The target is a YfiR family protein from an Acidobacteriota bacterium.

Target sequence: MLAVLSTSAPSAAQEVVEVTPEYRLKAEFIHNFIKFIEWPDGAGGGPLTICVAGQNPFGSTLTTQVEGDTVSGRPIALRVILEPEDGCHVVFVPRTSLGPQAYLRQAQGTPTLTVGEAPDFVTQGGIIGFSMEAERVRFTIDQAAAEKAGLKISSRLLTLARQPE

Starting minibinder: QSLEEIINRIKKLIRKAKKMEELDSYEQNLLMELIAEVAELSGGGDFDDFDEEEYEDDDDYPPDYEEYEKELEEFKKELEEFKKKLQ

This is the structural model for those sequences.
Amino acid sequence: MLAVLSTSAPSAAQEVVEVTPEYRLKAEFIHNFIKFIEWPDGAGGGPLTICVAGQNPFGSTLTTQVEGDTVSGRPIALRVILEPEDGCHVVFVPRTSLGPQAYLRQAQGTPTLTVGEAPDFVTQGGIIGFSMEAERVRFTIDQAAAEKAGLKISSRLLTLARQPE
Amino acid sequence: QSLEEIINRIKKLIRKAKKMEELDSYEQNLLMELIAEVAELSGGGDFDDFDEEEYEDDDDYPPDYEEYEKELEEFKKELEEFKKKLQ
């Protein structure tokens, strides 16, 4: 039986249609984080590039939020990456990523803000880790890791972060 | 309303946020947005100096969450009015 009634048949590979409240909030946090962080001058020319590792949980929300905005005179670009690569100023490693360690290793020695959701992301060497507490999005920042990457984080952002365990 | 008054207002909001244990994610994002806007108006040079004010007064005690959100929204309106006057 061919159900021709549904002419708007979704592709199984593209079924992520709605952005959850959680990821809408996390997109807002990421957009705000980059306003409080200073990348070194040698971090490349061109746009400030946010890389999402693997499947993009933000849909178009993060792209829409940063469209037309700049940070330190740089336009903001978003890119989905399937493997660790150079040229990312921010790497977001979603909970569904198959291996956050590979992205963290690629970021070592580079001025890359690593943001993740795994419970141990920061203790594994990530810079910013999201968590959920009483249905609220919280974040933890490892300032020492950020300094090793050459990133300067505003004390005002550090004030709002939860202390890591 | 002067830029100095705007800066003092955001410093007070930041101090209140530091005393609150469970700030709502909406409030956190709104506060971050407002801090970034004030920092831009200040030329970036005062950005890290926001936390050096040490004086406390009774107005620095944390409100409940609903009162704090109202203060943030009121500050947002005042900041937008200030920015219009600069045009």
């Amino acid at each position: 039986m061919l159900a021709v009634l549904s002419t708007s048949a979704p592709s199984a590979a593209q079924e992520v249609v709605e952005v959850t409240p959680e990821y809408r909030l996390k997109a807002e946090f990421i957009h705000n984080f980059i306003k409080f962080i200073e990348w070194p001058d040698g971090a490349g020319g061109g746009p400030l590039t946010i890389c999402v590792a693997g499947q993009n949980p933000f849909g178009s929300t993060l792209t829409t939020q940063v469209e037309g905005d700049t940070v330190s005179g740089r336009p903001i670009a978003l890119r989905v990456i399937l493997e660790p690569e150079d040229g990312c100023h921010v790497v977001f490693v979603p909970r569904t990523s198959l291996g956050p360690q590979a992205y963290l290793r690629q970021a070592q020695g580079t001025p890359t803000l690593t943001v993740g959701e795994a419970p141990d992301f920061v203790t594994q060497g990530g810079i910013i880790g999201f968590s959920m507490e009483a249905e609220r999005v919280r974040f933890t920042i490892d300032q020492a890791a950020a300094e090793k990457a050459g990133l300067k984080i505003s004390s005002r952002l550090l004030t709002l972060a939860r202390q890591p365990e | 309303q002067s830029l100095e008054e705007i800066i003092n207002r955001i410093k007070k909001l930041i101090r209140k946020a530091k005393k609150m244990e469970e700030l709502d994610s909406y409030e956190q994002n709104l506060l971050m947005e407002l801090i970034a806007e004030v920092a831009e108006l200040s030329g970036g040079g005062d950005f890290d100096d926001f936390d050096e004010e040490e004086y406390e007064d009774d107005d620095d005690y944390p409100p409940d969450y609903e009162e704090y959100e109202k203060e943030l929204e009121e500050f947002k309106k005042e900041l937008e009015e200030f920015k219009k006057k600069l045009q």

All structures and binding outcomes here are computed predictions, and none comes from an assay.

## Variant 1: Y26→E

Binder Y26, in helix 2, has no steady contact with the target. The Y26→E variant is predicted to bind more tightly than the starting design and becomes the current lead. E26 only grazes target R24 and L25, so the contacts explain little, though an acid near R24 may help.

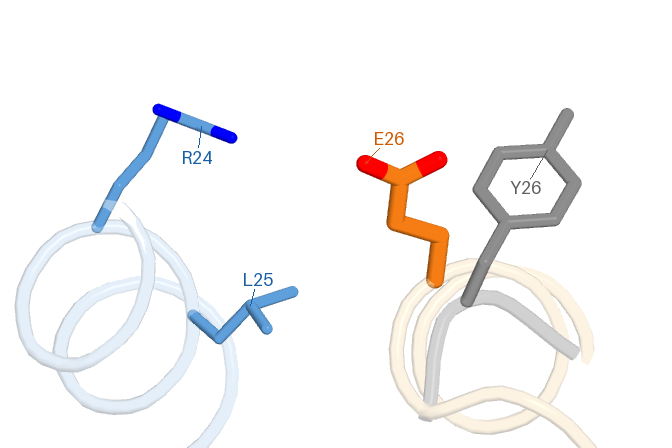
Y26→E beside target R24 and L25, with the old side chain gray, the new one orange and target residues blue. Only one of the repeated predictions is pictured each time, with dashes for its possible hydrogen bonds; the text goes by what most predictions agree on, which may be fewer bonds.

## Variant 2: N29→S

Binder N29, in helix 2, hydrogen-bonds with target E28, F29 and N32 and packs against E28 and F29. The variant is predicted to bind worse. Serine keeps only the hydrogen bond to E28, probably because it is too short to span the site, although binder E26 settles against target L25.

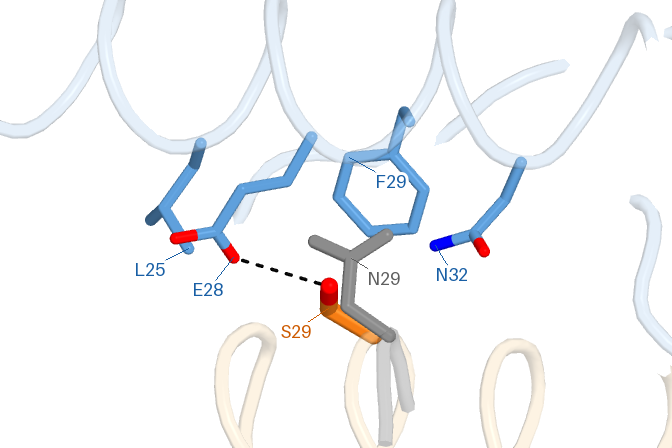
N29→S with target L25, E28, F29 and N32.

## Variant 3: M32→Q

Binder M32, in helix 2, rests against target F29, N32, F33 and F36. Basically, M32→Q pushes predicted binding sharply downward. No reliable bound arrangement emerges. Glutamine is about methionine's size, so the likely problem is a polar amide in an aromatic pocket.

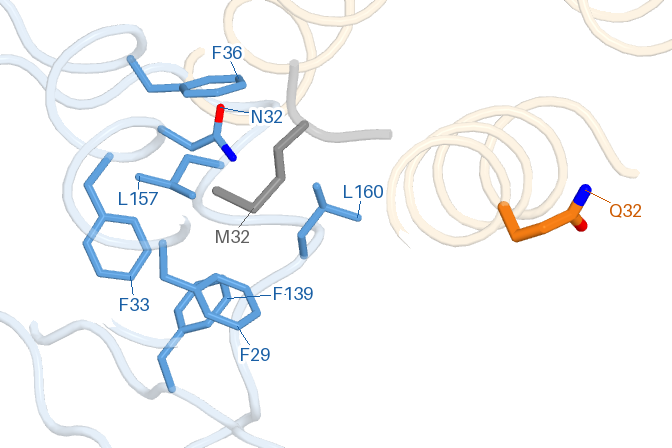
M32→Q, overlaid on the earlier pose, with target F29, N32, F33 and F36.

## Variant 4: L23→D + E33→P + F47→L + F50→Y

In the binder's loops, L23 brushes target R136, F47 packs against target R156 and F50 skims it. Binder E33, in helix 2, grazes target N32 and K35. This variant is expected to bind far less tightly than the current lead, and its placement is uncertain. Proline could disrupt helix 2, but no substitution is isolated.

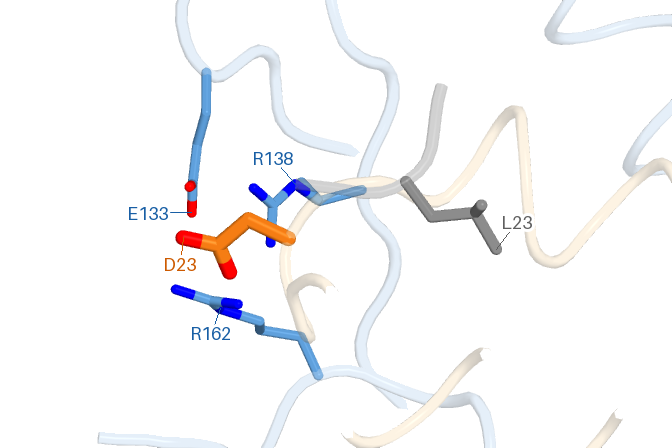
L23→D, overlaid on the earlier pose, with target E133, R138 and R162.

## Variant 5: E33→K

Binder E33 only skims target N32 and K35. The variant is predicted to bind about as well, so E33 stays. Lysine just grazes target N32, and this edge position seems indifferent to charge.

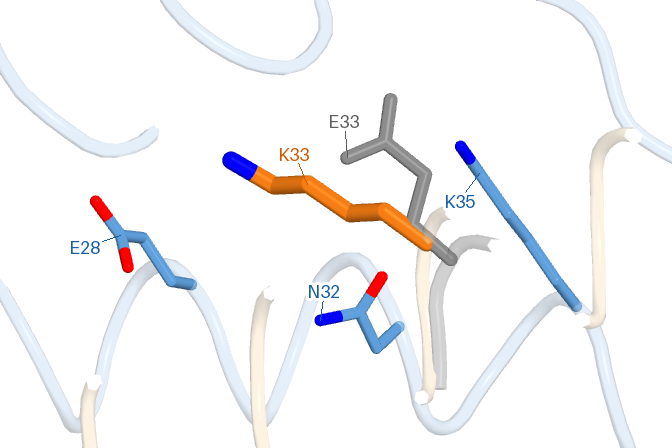
E33→K with target E28, N32 and K35.

## Variant 6: F50→I

Binder F50, in the long loop after helix 2, lightly touches target R156. The substitution leaves predicted binding about where it was and is not kept. Isoleucine makes no lasting contact, suggesting that the ring contributes little in this lead.

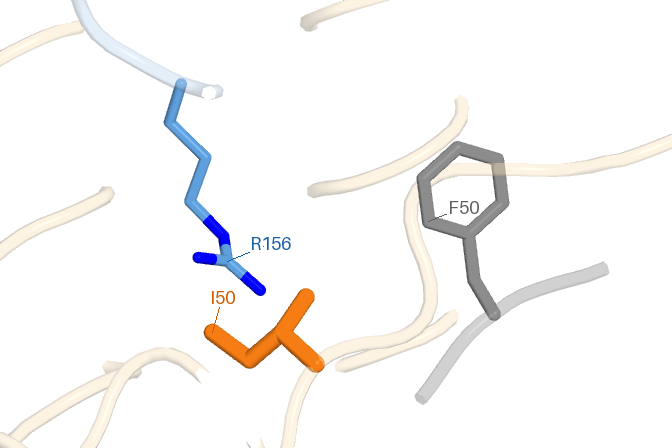
F50→I near target R156, with the old binder overlaid on the new pose.

## Variant 7: Q28→F + M32→Y + E33→Q + D46→W

Binder Q28, in helix 2, packs against target F29 and hydrogen-bonds to the target's L160 backbone. Binder M32 fills the aromatic pocket, E33 sits at the edge, and loop residue D46 has no steady contact. Modelled binding is far weaker than the current lead's, with no dependable pose. Larger rings at 28 and 32 may crowd the interface, but the effects cannot be separated.

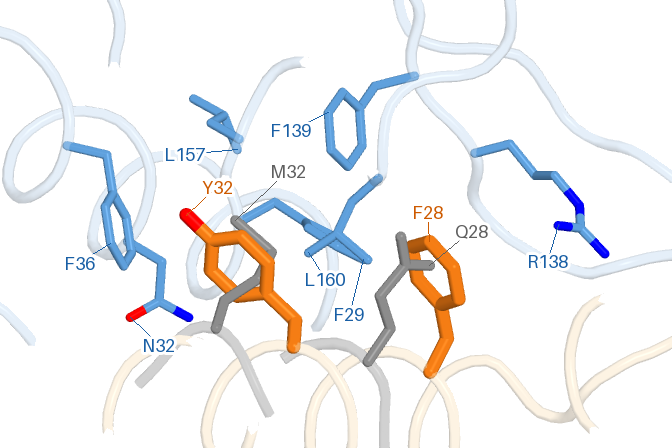
M32→Y and Q28→F with target F29, N32, F36 and L160.

## Variant 8: E22→R

Binder E22, in the loop between helices 1 and 2, packs against target R136 and hydrogen-bonds to it through its own backbone. The variant is predicted to bind much worse. That bond survives, but the packing goes, as does binder E21's backbone bond to target R138. Repulsion from these target arginines is a plausible cause.

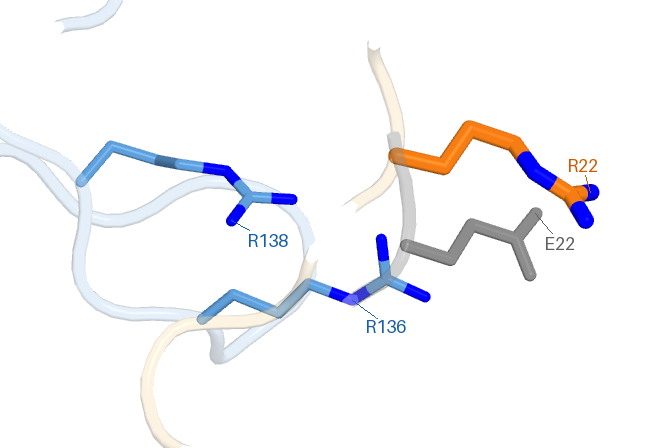
E22→R with target R136 and R138.

## Variant 9: I14→E

Binder I14, in helix 1, just reaches target R156 and T159. Basically, I14→E pushes predicted binding upward, giving a new lead. E14 packs against target R156 and forms a salt bridge with it, while binder E26 packs against target L25. A polar partner probably suits the arginine better than isoleucine does.

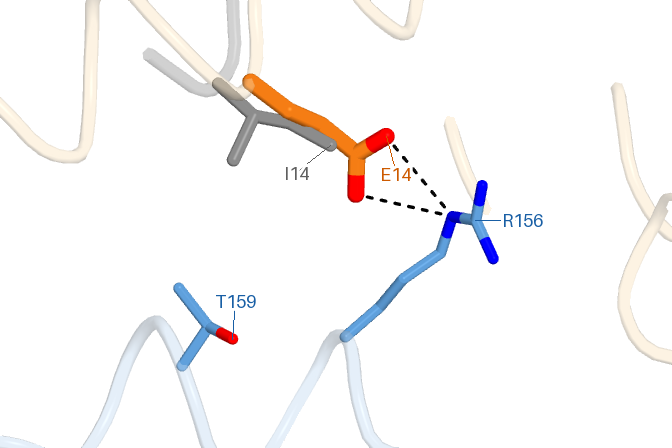
I14→E with target R156 and T159.

## Variant 10: L23→E + N29→Y + F47→H + D49→H

Binder L23 brushes target R136, and N29 bonds with target E28, F29 and N32. Binder F47 leans on target R156, which loop residue D49 grazes. This variant is expected to bind far less tightly than the current lead and finds no trustworthy pose. Tyrosine may be too bulky at 29, though any of the substitutions could contribute.

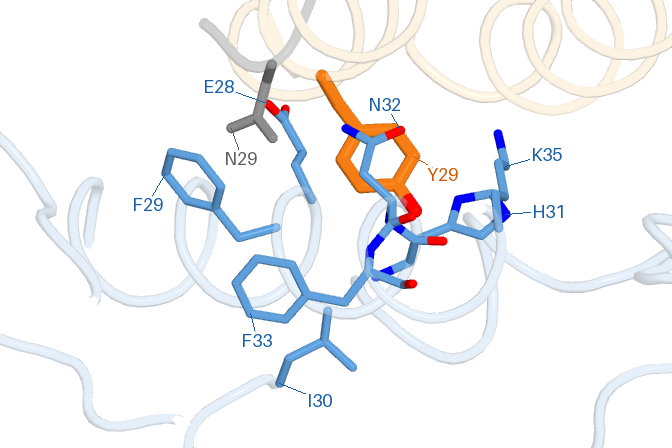
N29→Y, overlaid on the earlier pose, with target E28, F29 and N32.

## Variant 11: N29→L

Binder N29 both packs and hydrogen-bonds around target E28, F29 and N32. The variant is predicted to bind much worse. Leucine keeps the packing but cannot make the side-chain hydrogen bonds. Other contacts shift too: binder F47 leaves target R156 for K35 and F36, and binder E22 trades target R136 for R162. Together with the serine result, this suggests the site needs both asparagine's reach and its polarity.

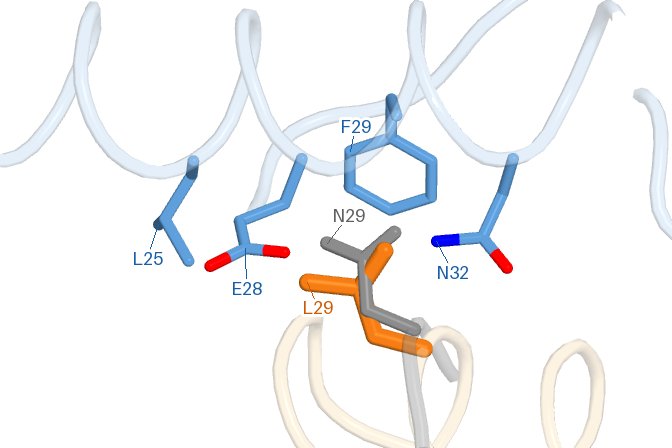
N29→L with target L25, E28, F29 and N32.

## Variant 12: K11→D + K18→A + L23→I + E52→P

In the binder's helix 1, K11 grazes target R156 and K18 packs against target T159. In its loops, L23 brushes target R136 and E52 has no steady contact. The combination raises predicted binding and becomes the current lead.

D11 forms a salt bridge with target R156, and A18 only skims target T159 and L160. I23's backbone hydrogen-bonds to target R138, and P52 packs against target T159. Elsewhere, binder D24 pairs with target R136, binder L31 meets target L160, and binder D48's backbone bonds to target S155. Replacing a like charge near R156 could help, but credit belongs to the set.

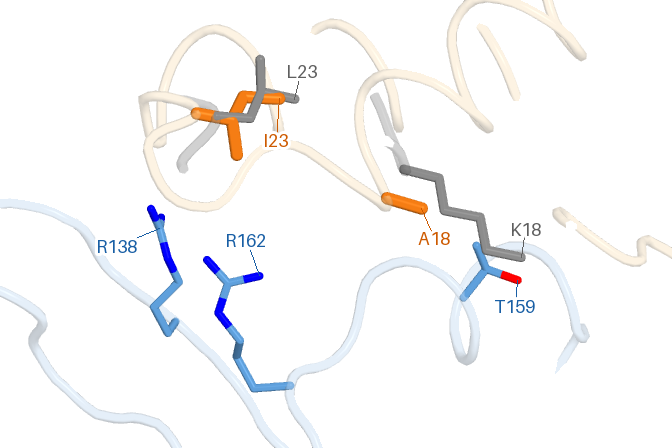
L23→I and K18→A with target R138, T159 and R162.

## Variant 13: D46→N

Binder D46 has no steady contact with the target. The variant is modelled as binding about as tightly as the current lead and is not adopted. Asparagine makes no lasting contact either, which probably explains why losing the charge matters little.

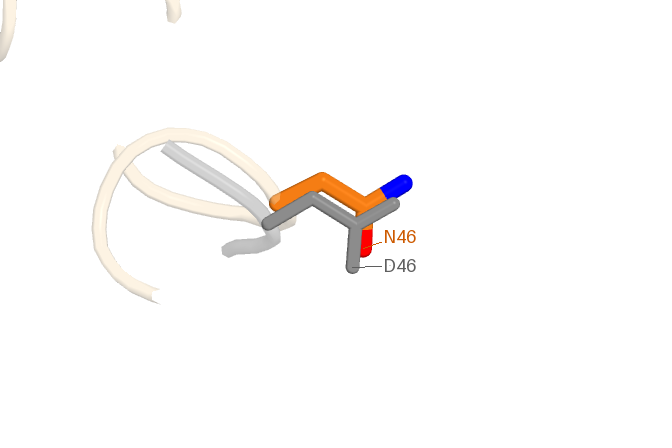
D46→N, with no target residue close enough to be drawn.

## Variant 14: F50→M

In this lead, binder F50 packs against target R156 and T159, and its backbone bonds to target S155. The variant is predicted to bind worse. Methionine holds none of these contacts, binder D48 lets go of target S155, and binder P52 leaves target T159. The ring was dispensable in variant 6 but now appears to anchor the loop.

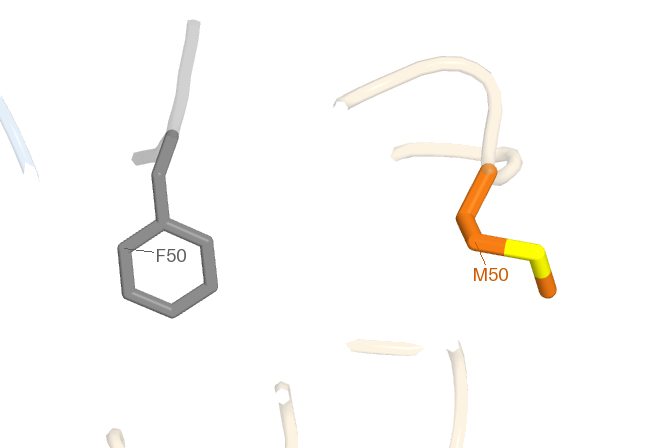
F50→M, with the old binder overlaid on the new pose and no target residue close enough to be drawn.

## Variant 15: E22→D + N29→L + F47→P + K76→D

Binder E22 bonds through its backbone to target R136, and N29 bonds with target E28, F29 and N32. Binder F47 packs against and bonds to target R156, while K76, in helix 3, has no steady contact. Together, these substitutions push predicted binding sharply downward.

D22 gains salt bridges with target R136, R138 and R162, but L29 only packs, P47 moves to target F36, and D76 stays out of contact. Binder D11's salt bridge and E14's packing with target R156 are lost. N29→L was very costly alone, making it a likely contributor.

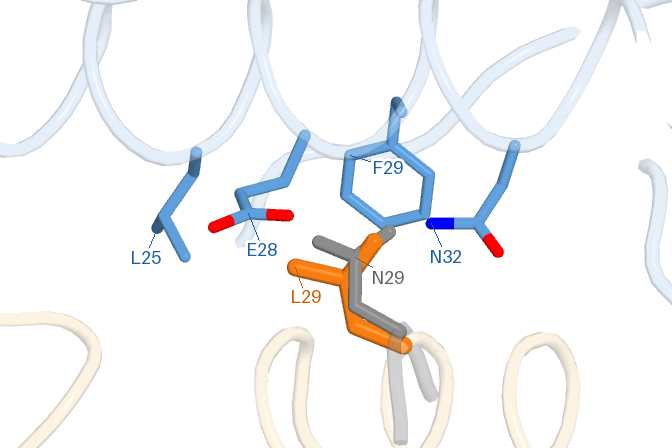
N29→L with target L25, E28, F29 and N32.

## Variant 16: F47→P

Binder F47 packs against target R156 and hydrogen-bonds to it through its backbone. The variant is expected to bind less tightly than the current lead. Proline merely grazes target S154 and R156. Binder D48 and F50 lose their bonds to target S155, and binder L31 leaves target L160. Losing the aromatic ring and constraining the backbone probably unseats the loop.

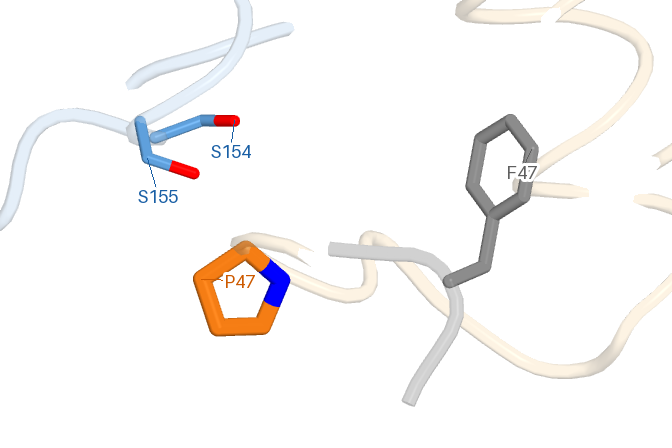
F47→P near target S154 and S155, with the old binder overlaid on the new pose.

## Variant 17: E14→H

Binder E14 packs against target R156 and forms a salt bridge with it. The variant is predicted to bind about as well, so E14 stays. Histidine hydrogen-bonds to target R156 and T159 and packs against R156 and L160, apparently making up for the lost charge pairing.

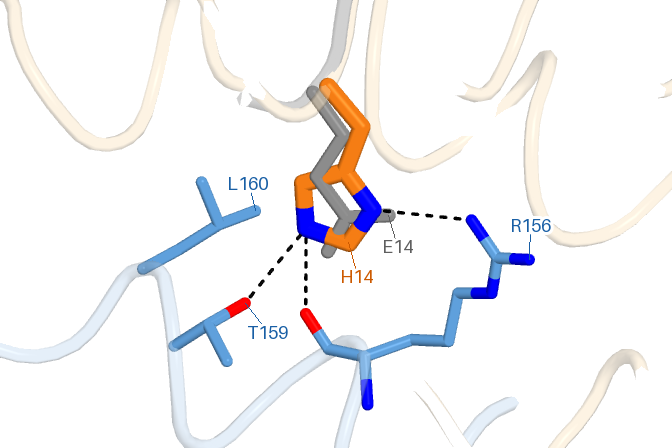
E14→H with target R156, T159 and L160.

## Variant 18: D24→E

Binder D24, just before helix 2, forms a salt bridge with target R136. The substitution leaves predicted binding essentially unchanged and is not kept. Glutamate retains the bridge and adds packing, so either acid seems to serve.

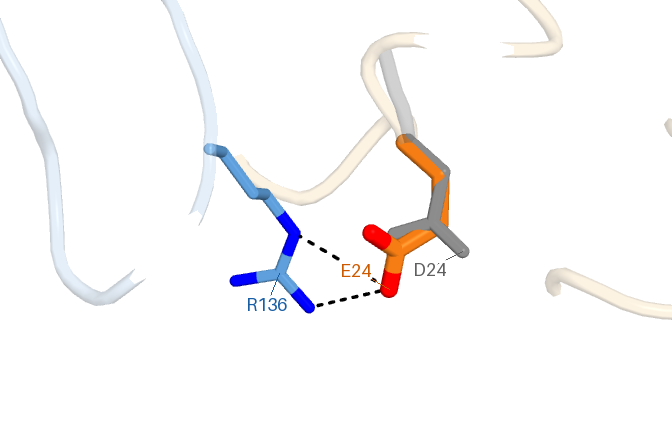
D24→E with target R136.

## What the target wants

The best design overall is variant 12, carrying K11→D + I14→E + K18→A + L23→I + Y26→E + E52→P. It is predicted to bind far better than the start, with a confidently modelled interface.

Final sequence: QSLEEIINRIDKLERKAAKMEEIDSEEQNLLMELIAEVAELSGGGDFDDFDPEEYEDDDDYPPDYEEYEKELEEFKKELEEFKKKLQ

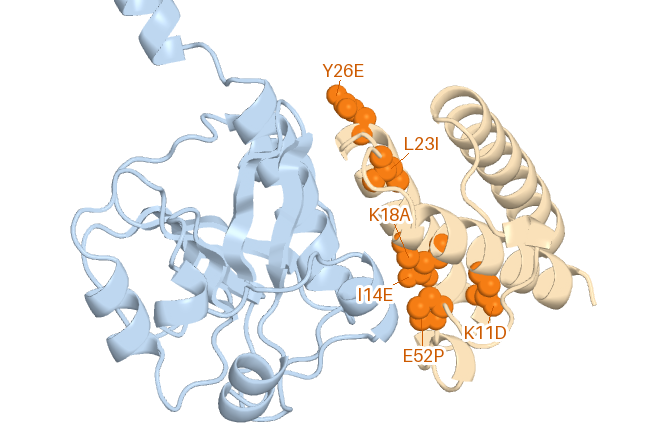
The final complex, with the target pale blue, the binder pale orange and side chains that differ from the start as orange spheres.

The predictions favor a core built on the binder's helix 2: methionine at 32 against target F29, F33, F36 and L160, flanked by hydrophobic L31, I35 and A36. Binder 29 does best as asparagine, bonding with target E28 and N32, while binder S25 and Q28 reach the target backbone at V137 and L160.

Around that core, they favor acidic or polar partners for the target's arginines. Binder D11 and either glutamate or histidine at 14 engage target R156, and an acid at binder 24 pairs with target R136. Glutamate beats tyrosine at binder 26. The backbone of binder 21–23 bonds with target R136, R138 and R162, and phenylalanines at binder 47 and 50 appear to hold the long loop against target S155, R156 and T159.

The predictions disfavor arginine at binder 22, serine or leucine at 29, glutamine at 32, proline at 47 and, once the loop is seated, methionine at 50.